# Nanobody substitutions against a RelE/ParE family toxin

The target is a type II toxin-antitoxin system RelE/ParE family toxin from Verrucomicrobiota.

Target sequence: MLQIIFNEISAAELSQLSNQIQFTLLEALNIQPEDLENNRLEGRYGVIQRGETRLFRCRAGDYRIYFAVEGTHVKIHRVLHKNSLKDFLFRSNLGSAGEDEALAESKNFWKLIEEGERTLRSVG

Starting nanobody, numbered sequentially: QLQLVESGGGLVQAGGSLRLSCTASGSASKMGWFRQGPGKEREFVAVIDWSDGSTYYVDSVKGRFTISRDNAKNTLYLQMNSLKSEDTAVYYCAAFPEGDDYYLYWGKGTRVTVSS

Here is the predicted structure of the unmutated complex.
């Protein structure tokens, strides 16, 4: 069973939302290993690839939740409103269907994700 | 590591009542209830903030369900009144622990079946 862990940044991003919205987003984070299979990555779940680095995305309404899977842990890097992504998508005509591909090419998007990674609590 | 154990589920006729309990093995900052009906996605039901006691409910249960706590027992309750067939679900407890533990913990769930 996968365990969900936030970091200081992603926990703050979640906690500034109303309690109802917080727990609604948490229901989208009931992530099972089969939810991340290739034939189930469309729609709610997606993958953003940079070389050998895989970042997963969960779409929940107007929110995007970016996470990595490490062993039995789902590590939440960021919880962002879709409007926070506009600057990363400026050069793209792909719309929402091409969002993951456009973000994969954005140096500034990966800098934002790496900021979350640096604040993640060590597991071991 | 916070352990959550739910109890109190069962079979009840429409219009009836049940009280669910969730006992935590330690202190939590927030606790709440989710449910998953047959063939449906898991949905939020109610939450209580442990620090100030404030509560929030999904609209479909307002006036019928009451979330409450017993701090001495680290126990969360959900009083469910005026039950309807659409309330049939597995009910899950969820919690954030106190302090700098950012893990989200879930219970294994307790089944509620509302018969017409």
């Amino acid at each position: 069973m996968l365990q969900i862990i936030f970091n200081e940044i992603s926990a703050a991003e979640l906690s500034q939302l109303s309690n109802q919205i917080q727990f609604t987003l948490l229901e989208a984070l009931n992530i099972q290993p089969e939810d991340l299979e290739n034939n189930r990555l469309e729609g709610r779940y997606g993958v953003i690839q940079r070389g050998e680095t895989r970042l997963f995305r969960c779409r929940a309404g107007d929110y995007r939740i970016y996470f990595a899977v490490e062993g039995t842990h789902v590590k939440i890097h960021r919880v962002l409103h879709k409007n926070s992504l506009k600057d990363f998508l400026f050069r793209s005509n792909l719309g929402s269907a091409g969002e993951d591909e456009a973000l994969a090419e954005s140096k500034n998007f990966w800098k934002l994700i790496e900021e979350g990674e640096r604040t993640l609590r060590s597991v071991g | 590591q916070l352990q959550l154990v739910e109890s109190g589920g069962g079979l009840v006729q429409a219009g009836g009542s049940l009280r669910l309990s969730c006992t935590a093995s330690g202190s939590a900052s927030k606790m709440g209830w989710f449910r998953q009906g047959p063939g449906k996605e898991r949905e939020f039901v109610a939450v209580i903030d442990w620090s100030d006691g404030s509560t929030y409910y999904v609209d479909s249960v307002k006036g019928r369900f009451t979330i409450s706590r017993d701090n001495a027992k680290n126990t969360l309750y959900l009083q469910m009144n005026s039950l309807k067939s659409e309330d049939t679900a597995v009910y899950y407890c969820a919690a954030f622990p106190e302090g700098d533990d950012y893990y989200l913990y879930w219970g294994k769930g307790t089944r509620v079946t509302v018969s017409s």

All structures and binding outcomes described here are computational predictions, not measurements.

## Step 1: F96L+Y103R

F96L+Y103R is predicted to give a far better binder than the starting design, and becomes the baseline. Of F96's target partners, F6, L14 and L26, the smaller leucine keeps only L26. Binder residue 103 leaves target I5 and H73 to lie against M1 and hydrogen-bond with N30 and the L2 backbone, a role suited to arginine's long, polar side chain. The binder shifts, exchanging its E41 salt bridge to target R44 for one from its R42 to target E27. Neither substitution can be credited alone.

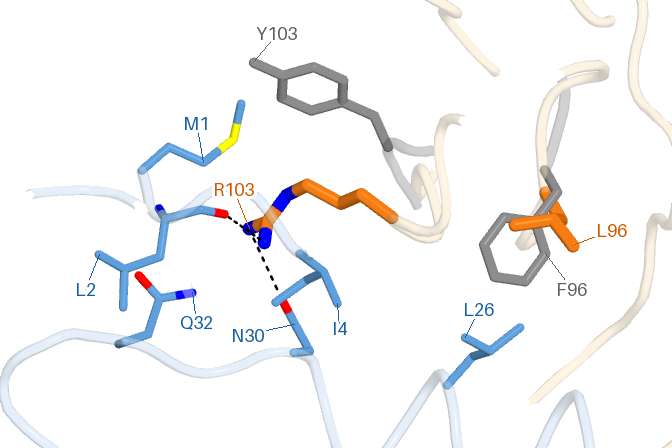
F96L+Y103R in the new pose near target M1, L2, L26 and N30, with old side chains gray, new ones orange and target residues blue. Dashes in these pictures mark polar contacts in a single prediction; the discussion ignores those that don't recur across predictions.

## Step 2: K30I+L104W

Carrying K30I+L104W, the binder is predicted to attach far less firmly. In the baseline, K30 rests against target N19 and F23, and L104 against target F23, L26 and E27. The variant cannot be placed reliably, so crowding by tryptophan is only a possibility.

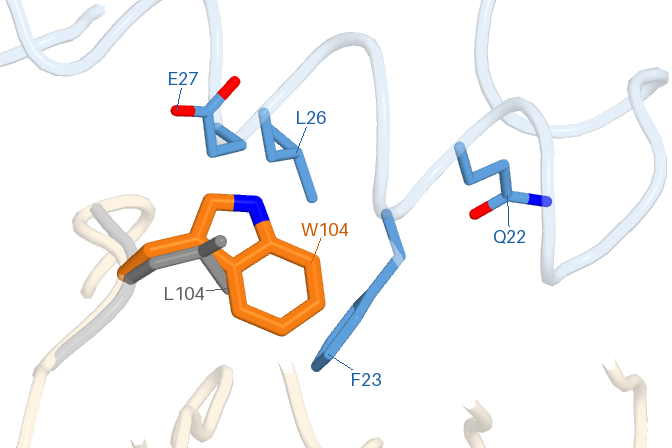
L104W overlaid on the baseline pose beside target F23, L26 and E27.

## Step 3: A94D+Y102R

If the binder undergoes A94D+Y102R, its complex is expected to form less readily. Binder residue 94 loses target F23. In a shifted pose, R102 gives up target L14, bonds to the F6 backbone and lies along N7, E8 and A11. Both substitutions put charge where hydrophobic contacts were, a plausible cost.

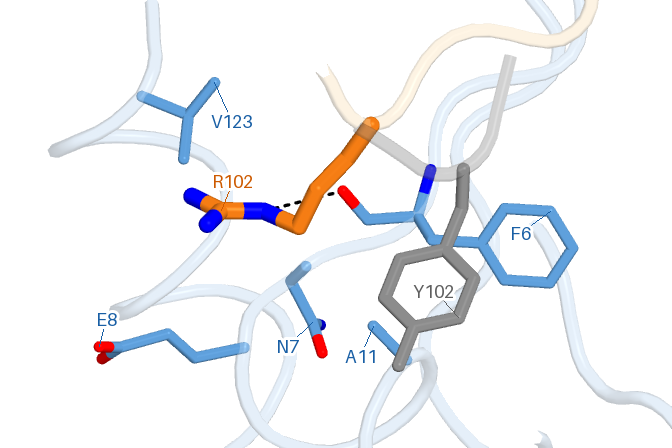
Y102R in the new pose beside target F6, N7, E8 and A11.

## Step 4: L104V

The L104V variant is modelled as a far worse binder than the baseline. No dependable arrangement emerges. Valine is shorter and branches nearer the backbone, so it may fail to reach target F23, L26 and E27 as leucine does.

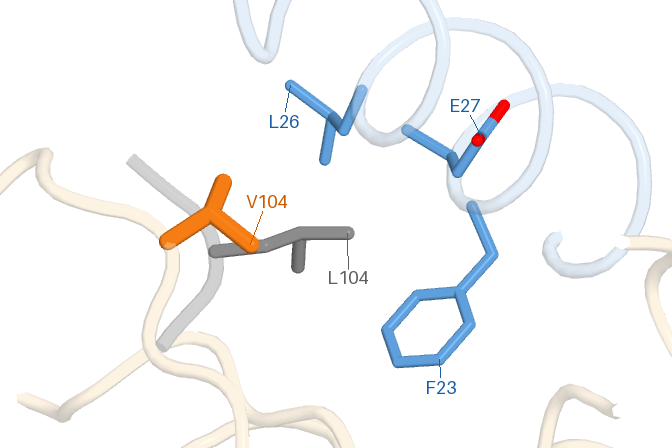
L104V superimposed on the baseline pose at target F23, L26 and E27.

## Step 5: D100P

D100P is predicted to give a better binder than the baseline and is carried forward. The aspartate has no stable target partner, and proline only grazes target I4 and I5. The neighbouring binder residue D101, however, now meets target Q3 and hydrogen-bonds to the I4 backbone. Proline may stiffen the loop in a shape that fits this strand, although removing a charge could also help.

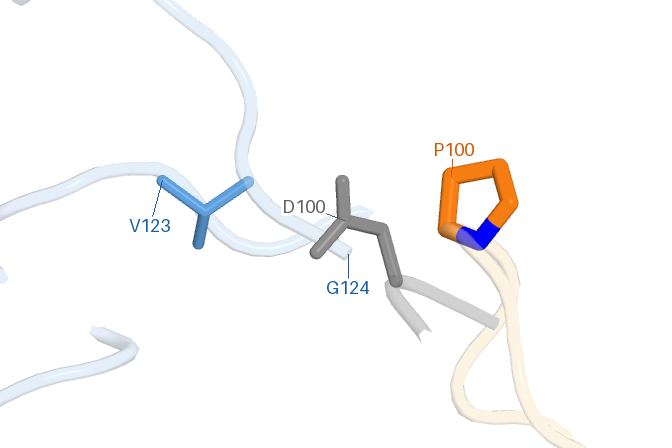
D100P with target V123 and G124.

## Step 6: L104V

Carrying L104V, the new baseline is predicted to attach less firmly. Binder residue 104 leaves target F23, L26 and E27 for I4 and F6, pairing backbones with I4 as in the starting design. The binder moves and its R42 loses the salt bridge to target E27, suggesting that leucine helps maintain the baseline pose.

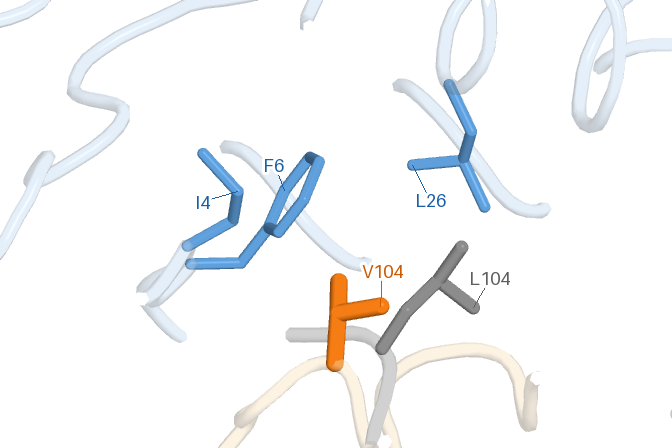
L104V in the new pose beside target I4, F6 and L26.

## Step 7: Y102M+L104V

With Y102M+L104V, the complex is expected to form far less readily. The baseline's Y102 pairs backbones with target I4 and nestles among I4, F6, L14 and L26. Replacing its ring while shortening L104 may weaken both hydrophobic anchors, but the variant's placement is too uncertain to tell.

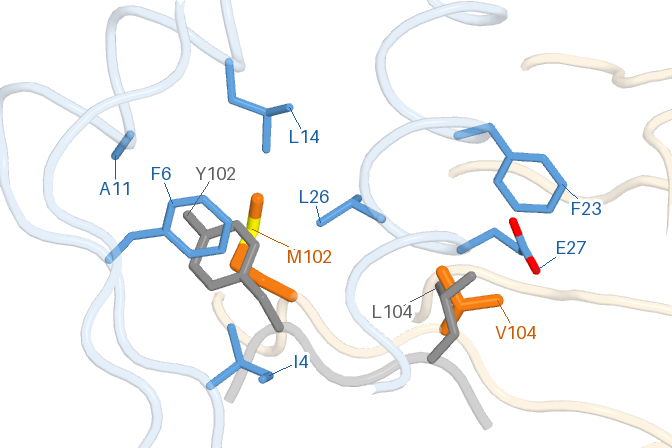
Y102M+L104V with target I4, F6, L14, F23 and L26.

## Step 8: D101N+L104V

The D101N+L104V variant is computed to be a far worse binder. Without a trustworthy pose, the fate of D101's contacts with target Q3 and I4 is unknown. L104V is the likelier cause, since it is unfavorable alone on this baseline.

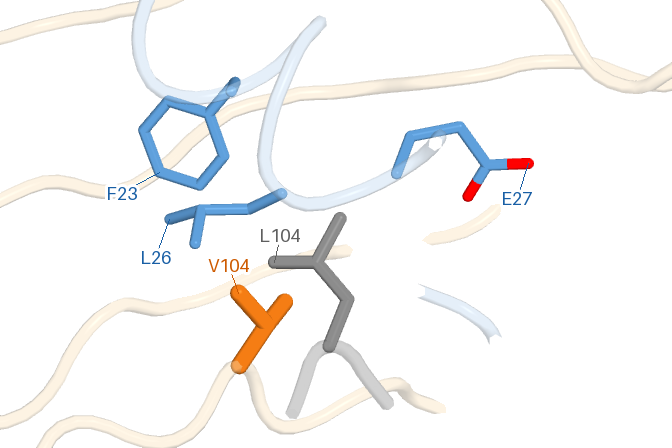
L104V near target F23, L26 and E27.

## Step 9: V47W+Y102L

V47W+Y102L is predicted to make a far poorer binder, with no well-defined position on the target. Tryptophan may be too large where binder V47 meets target N19 and F23, while leucine may fill Y102's site between target F6, L14 and L26 poorly.

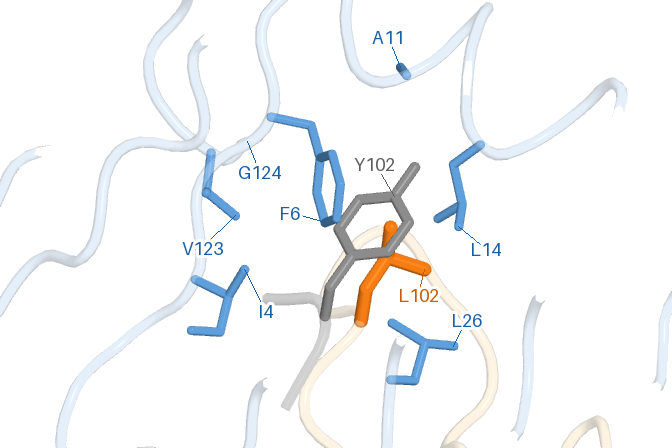
Y102L among target I4, F6, L14 and L26.

## Step 10: T55A+D101N

Carrying T55A+D101N, the binder is predicted to attach more firmly, and both substitutions join the baseline. Binder residue 55 has no lasting target contact before or after. N101 retains aspartate's contact with target Q3 and its bond to the I4 backbone, while binder D49 loses a hydrogen bond to target N19. These contacts do not explain the gain. A neutral amide may be easier to bury than a carboxylate, but T55A could also contribute.

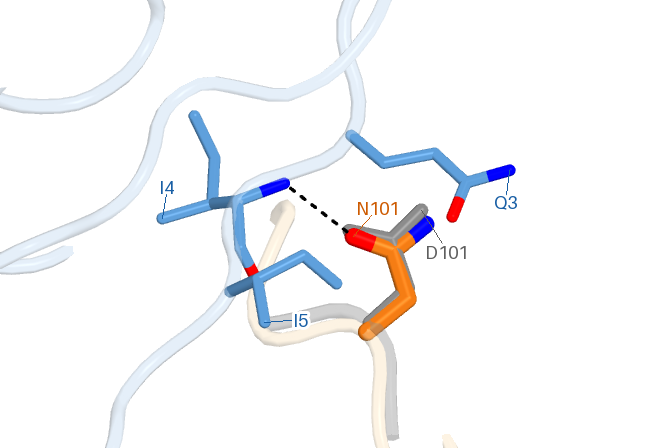
D101N beside target Q3, I4 and I5.

## Step 11: L104V

If this baseline undergoes L104V, its complex is expected to form far less readily. The binder again finds no settled position, so T55A+D101N apparently cannot compensate for shortening the side chain that meets target F23, L26 and E27.

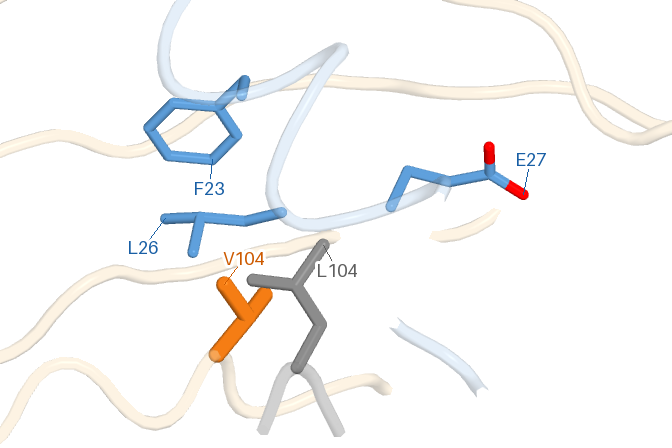
L104V with target F23, L26 and E27.

## Step 12: Y102F

The Y102F variant is modelled as a far worse binder, although only a hydroxyl is removed. The ring still touches target F6, L14 and L26 and adds A11, but its contact and backbone pairing with I4 disappear. Binder N101 also releases target Q3 and I4, and binder K30 loses its bond to target N19. The hydroxyl is not part of the backbone pairing, so it may act indirectly by positioning the loop.

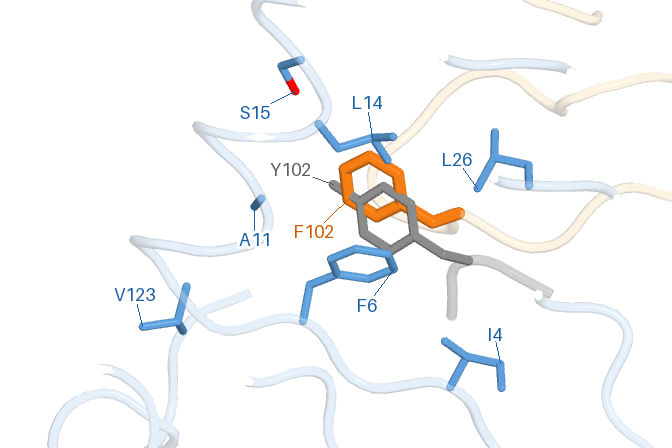
Y102F among target I4, F6, A11, L14 and L26.

## Step 13: G32H+A94V

G32H+A94V is expected to yield a far poorer binder. In the baseline, G32 just brushes target F23 and A94 sits against it. Larger side chains may leave too little room for that ring, though there is no reliable structure to confirm this.

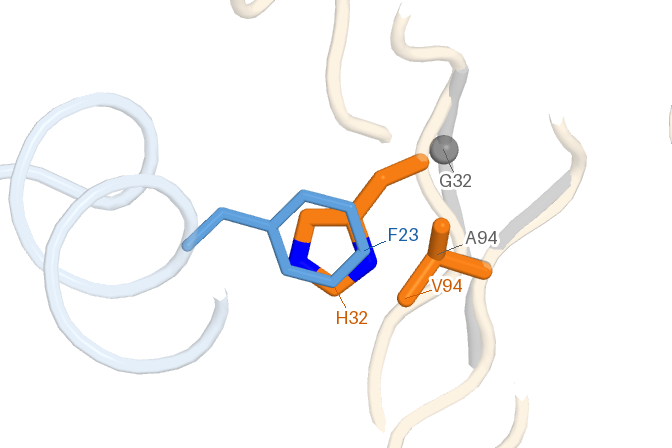
G32H+A94V overlaid on the baseline pose at target F23.

## Step 14: V47M+Y102L

Carrying V47M+Y102L, the binder is predicted to attach far less firmly. M47 preserves valine's contacts with target N19 and F23, whereas L102 keeps only target F6. Binder N101 loses target Q3 and I4, and binder R103 its bond to target N30, while contacts appear at target N19 and Q20. The resemblance to Y102F implicates the missing tyrosine without clearing V47M.

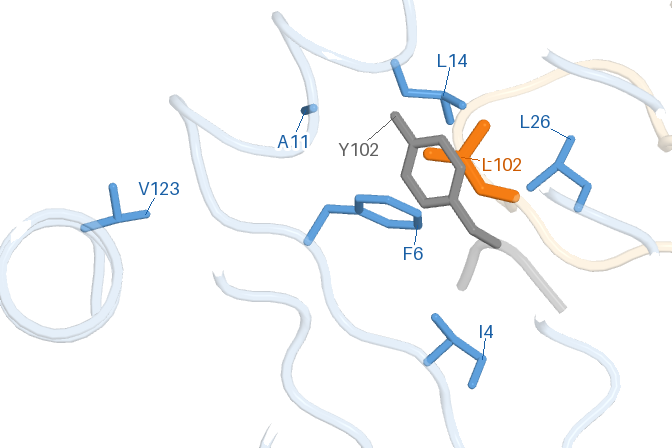
Y102L with target I4, F6, L14 and L26.

## Step 15: L104T

With L104T, the complex is expected to form far less readily, and its geometry is unresolved. Threonine shares valine's short, branched shape and adds polarity, probably a poor replacement for leucine against target F23 and L26.

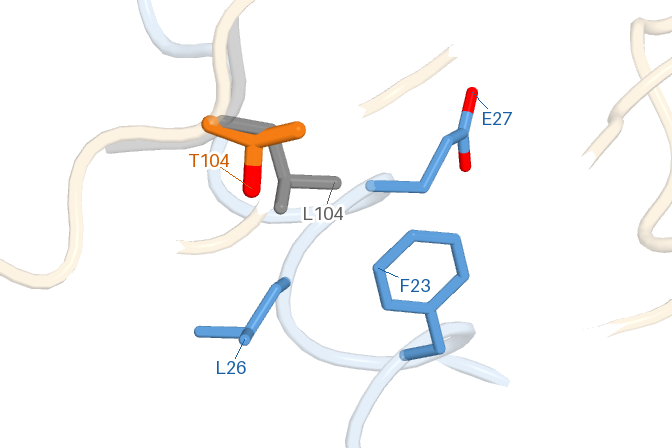
L104T placed on the baseline pose beside target F23, L26 and E27.

## Step 16: G32F+A94F

The G32F+A94F variant is computed to be a far worse binder. Both new rings reach target L26, and F32 also meets target F23, but the binder is displaced. Its R42 loses the salt bridge to target E27, its F44 leaves target Q20, and its V47 leaves target F23. The added bulk seems to cost more than the new packing returns.

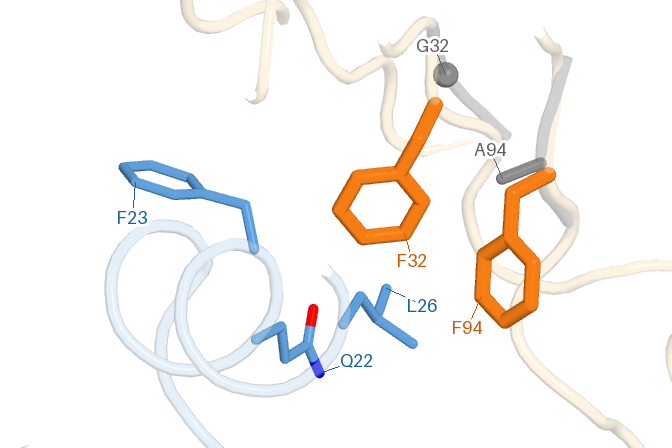
G32F+A94F in the new pose beside target Q22, F23 and L26.

## The design with T55A+F96L+D100P+D101N+Y103R

The best design combines steps 1, 5 and 10. Its interface is confidently modelled, and it is predicted to bind far better than the starting nanobody.

Final sequence: QLQLVESGGGLVQAGGSLRLSCTASGSASKMGWFRQGPGKEREFVAVIDWSDGSAYYVDSVKGRFTISRDNAKNTLYLQMNSLKSEDTAVYYCAALPEGPNYRLYWGKGTRVTVSS

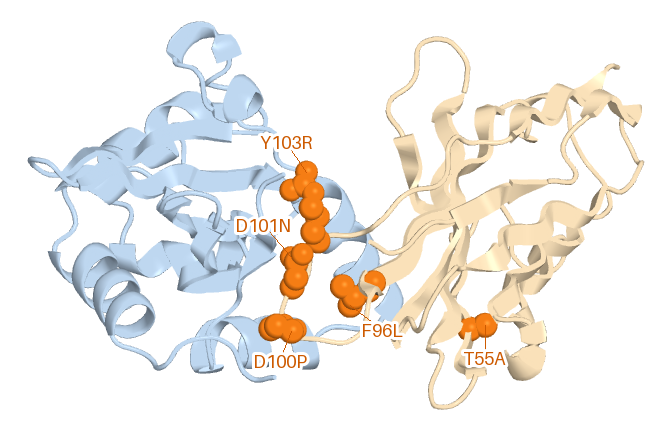
The whole final complex, with the target pale blue, the binder pale orange and the substituted side chains as orange spheres.

The predictions favor a binder that engages both the target's N-terminal strand and its helix around F23. Along the strand, they favor binder P100, N101 bonding to target I4, and R103 reaching target N30 and the L2 and I31 backbones, although N101 and R103 each arrive with a second substitution. Binder position 102 appears to need tyrosine, which combines backbone pairing with hydrophobic packing. Even phenylalanine falls far short.

Along the helix, they favor leucine at binder position 104, with L96 also touching target L26. Binder F34, F44, V47 and A94 give target F23 a nonpolar surround, and binder R42 supplies a positive charge opposite target E27. The predictions argue against replacing the binder's Y102 or shortening its L104 and, more tentatively because those substitutions come in pairs, against bulk at positions 32 and 94 or charge at 94.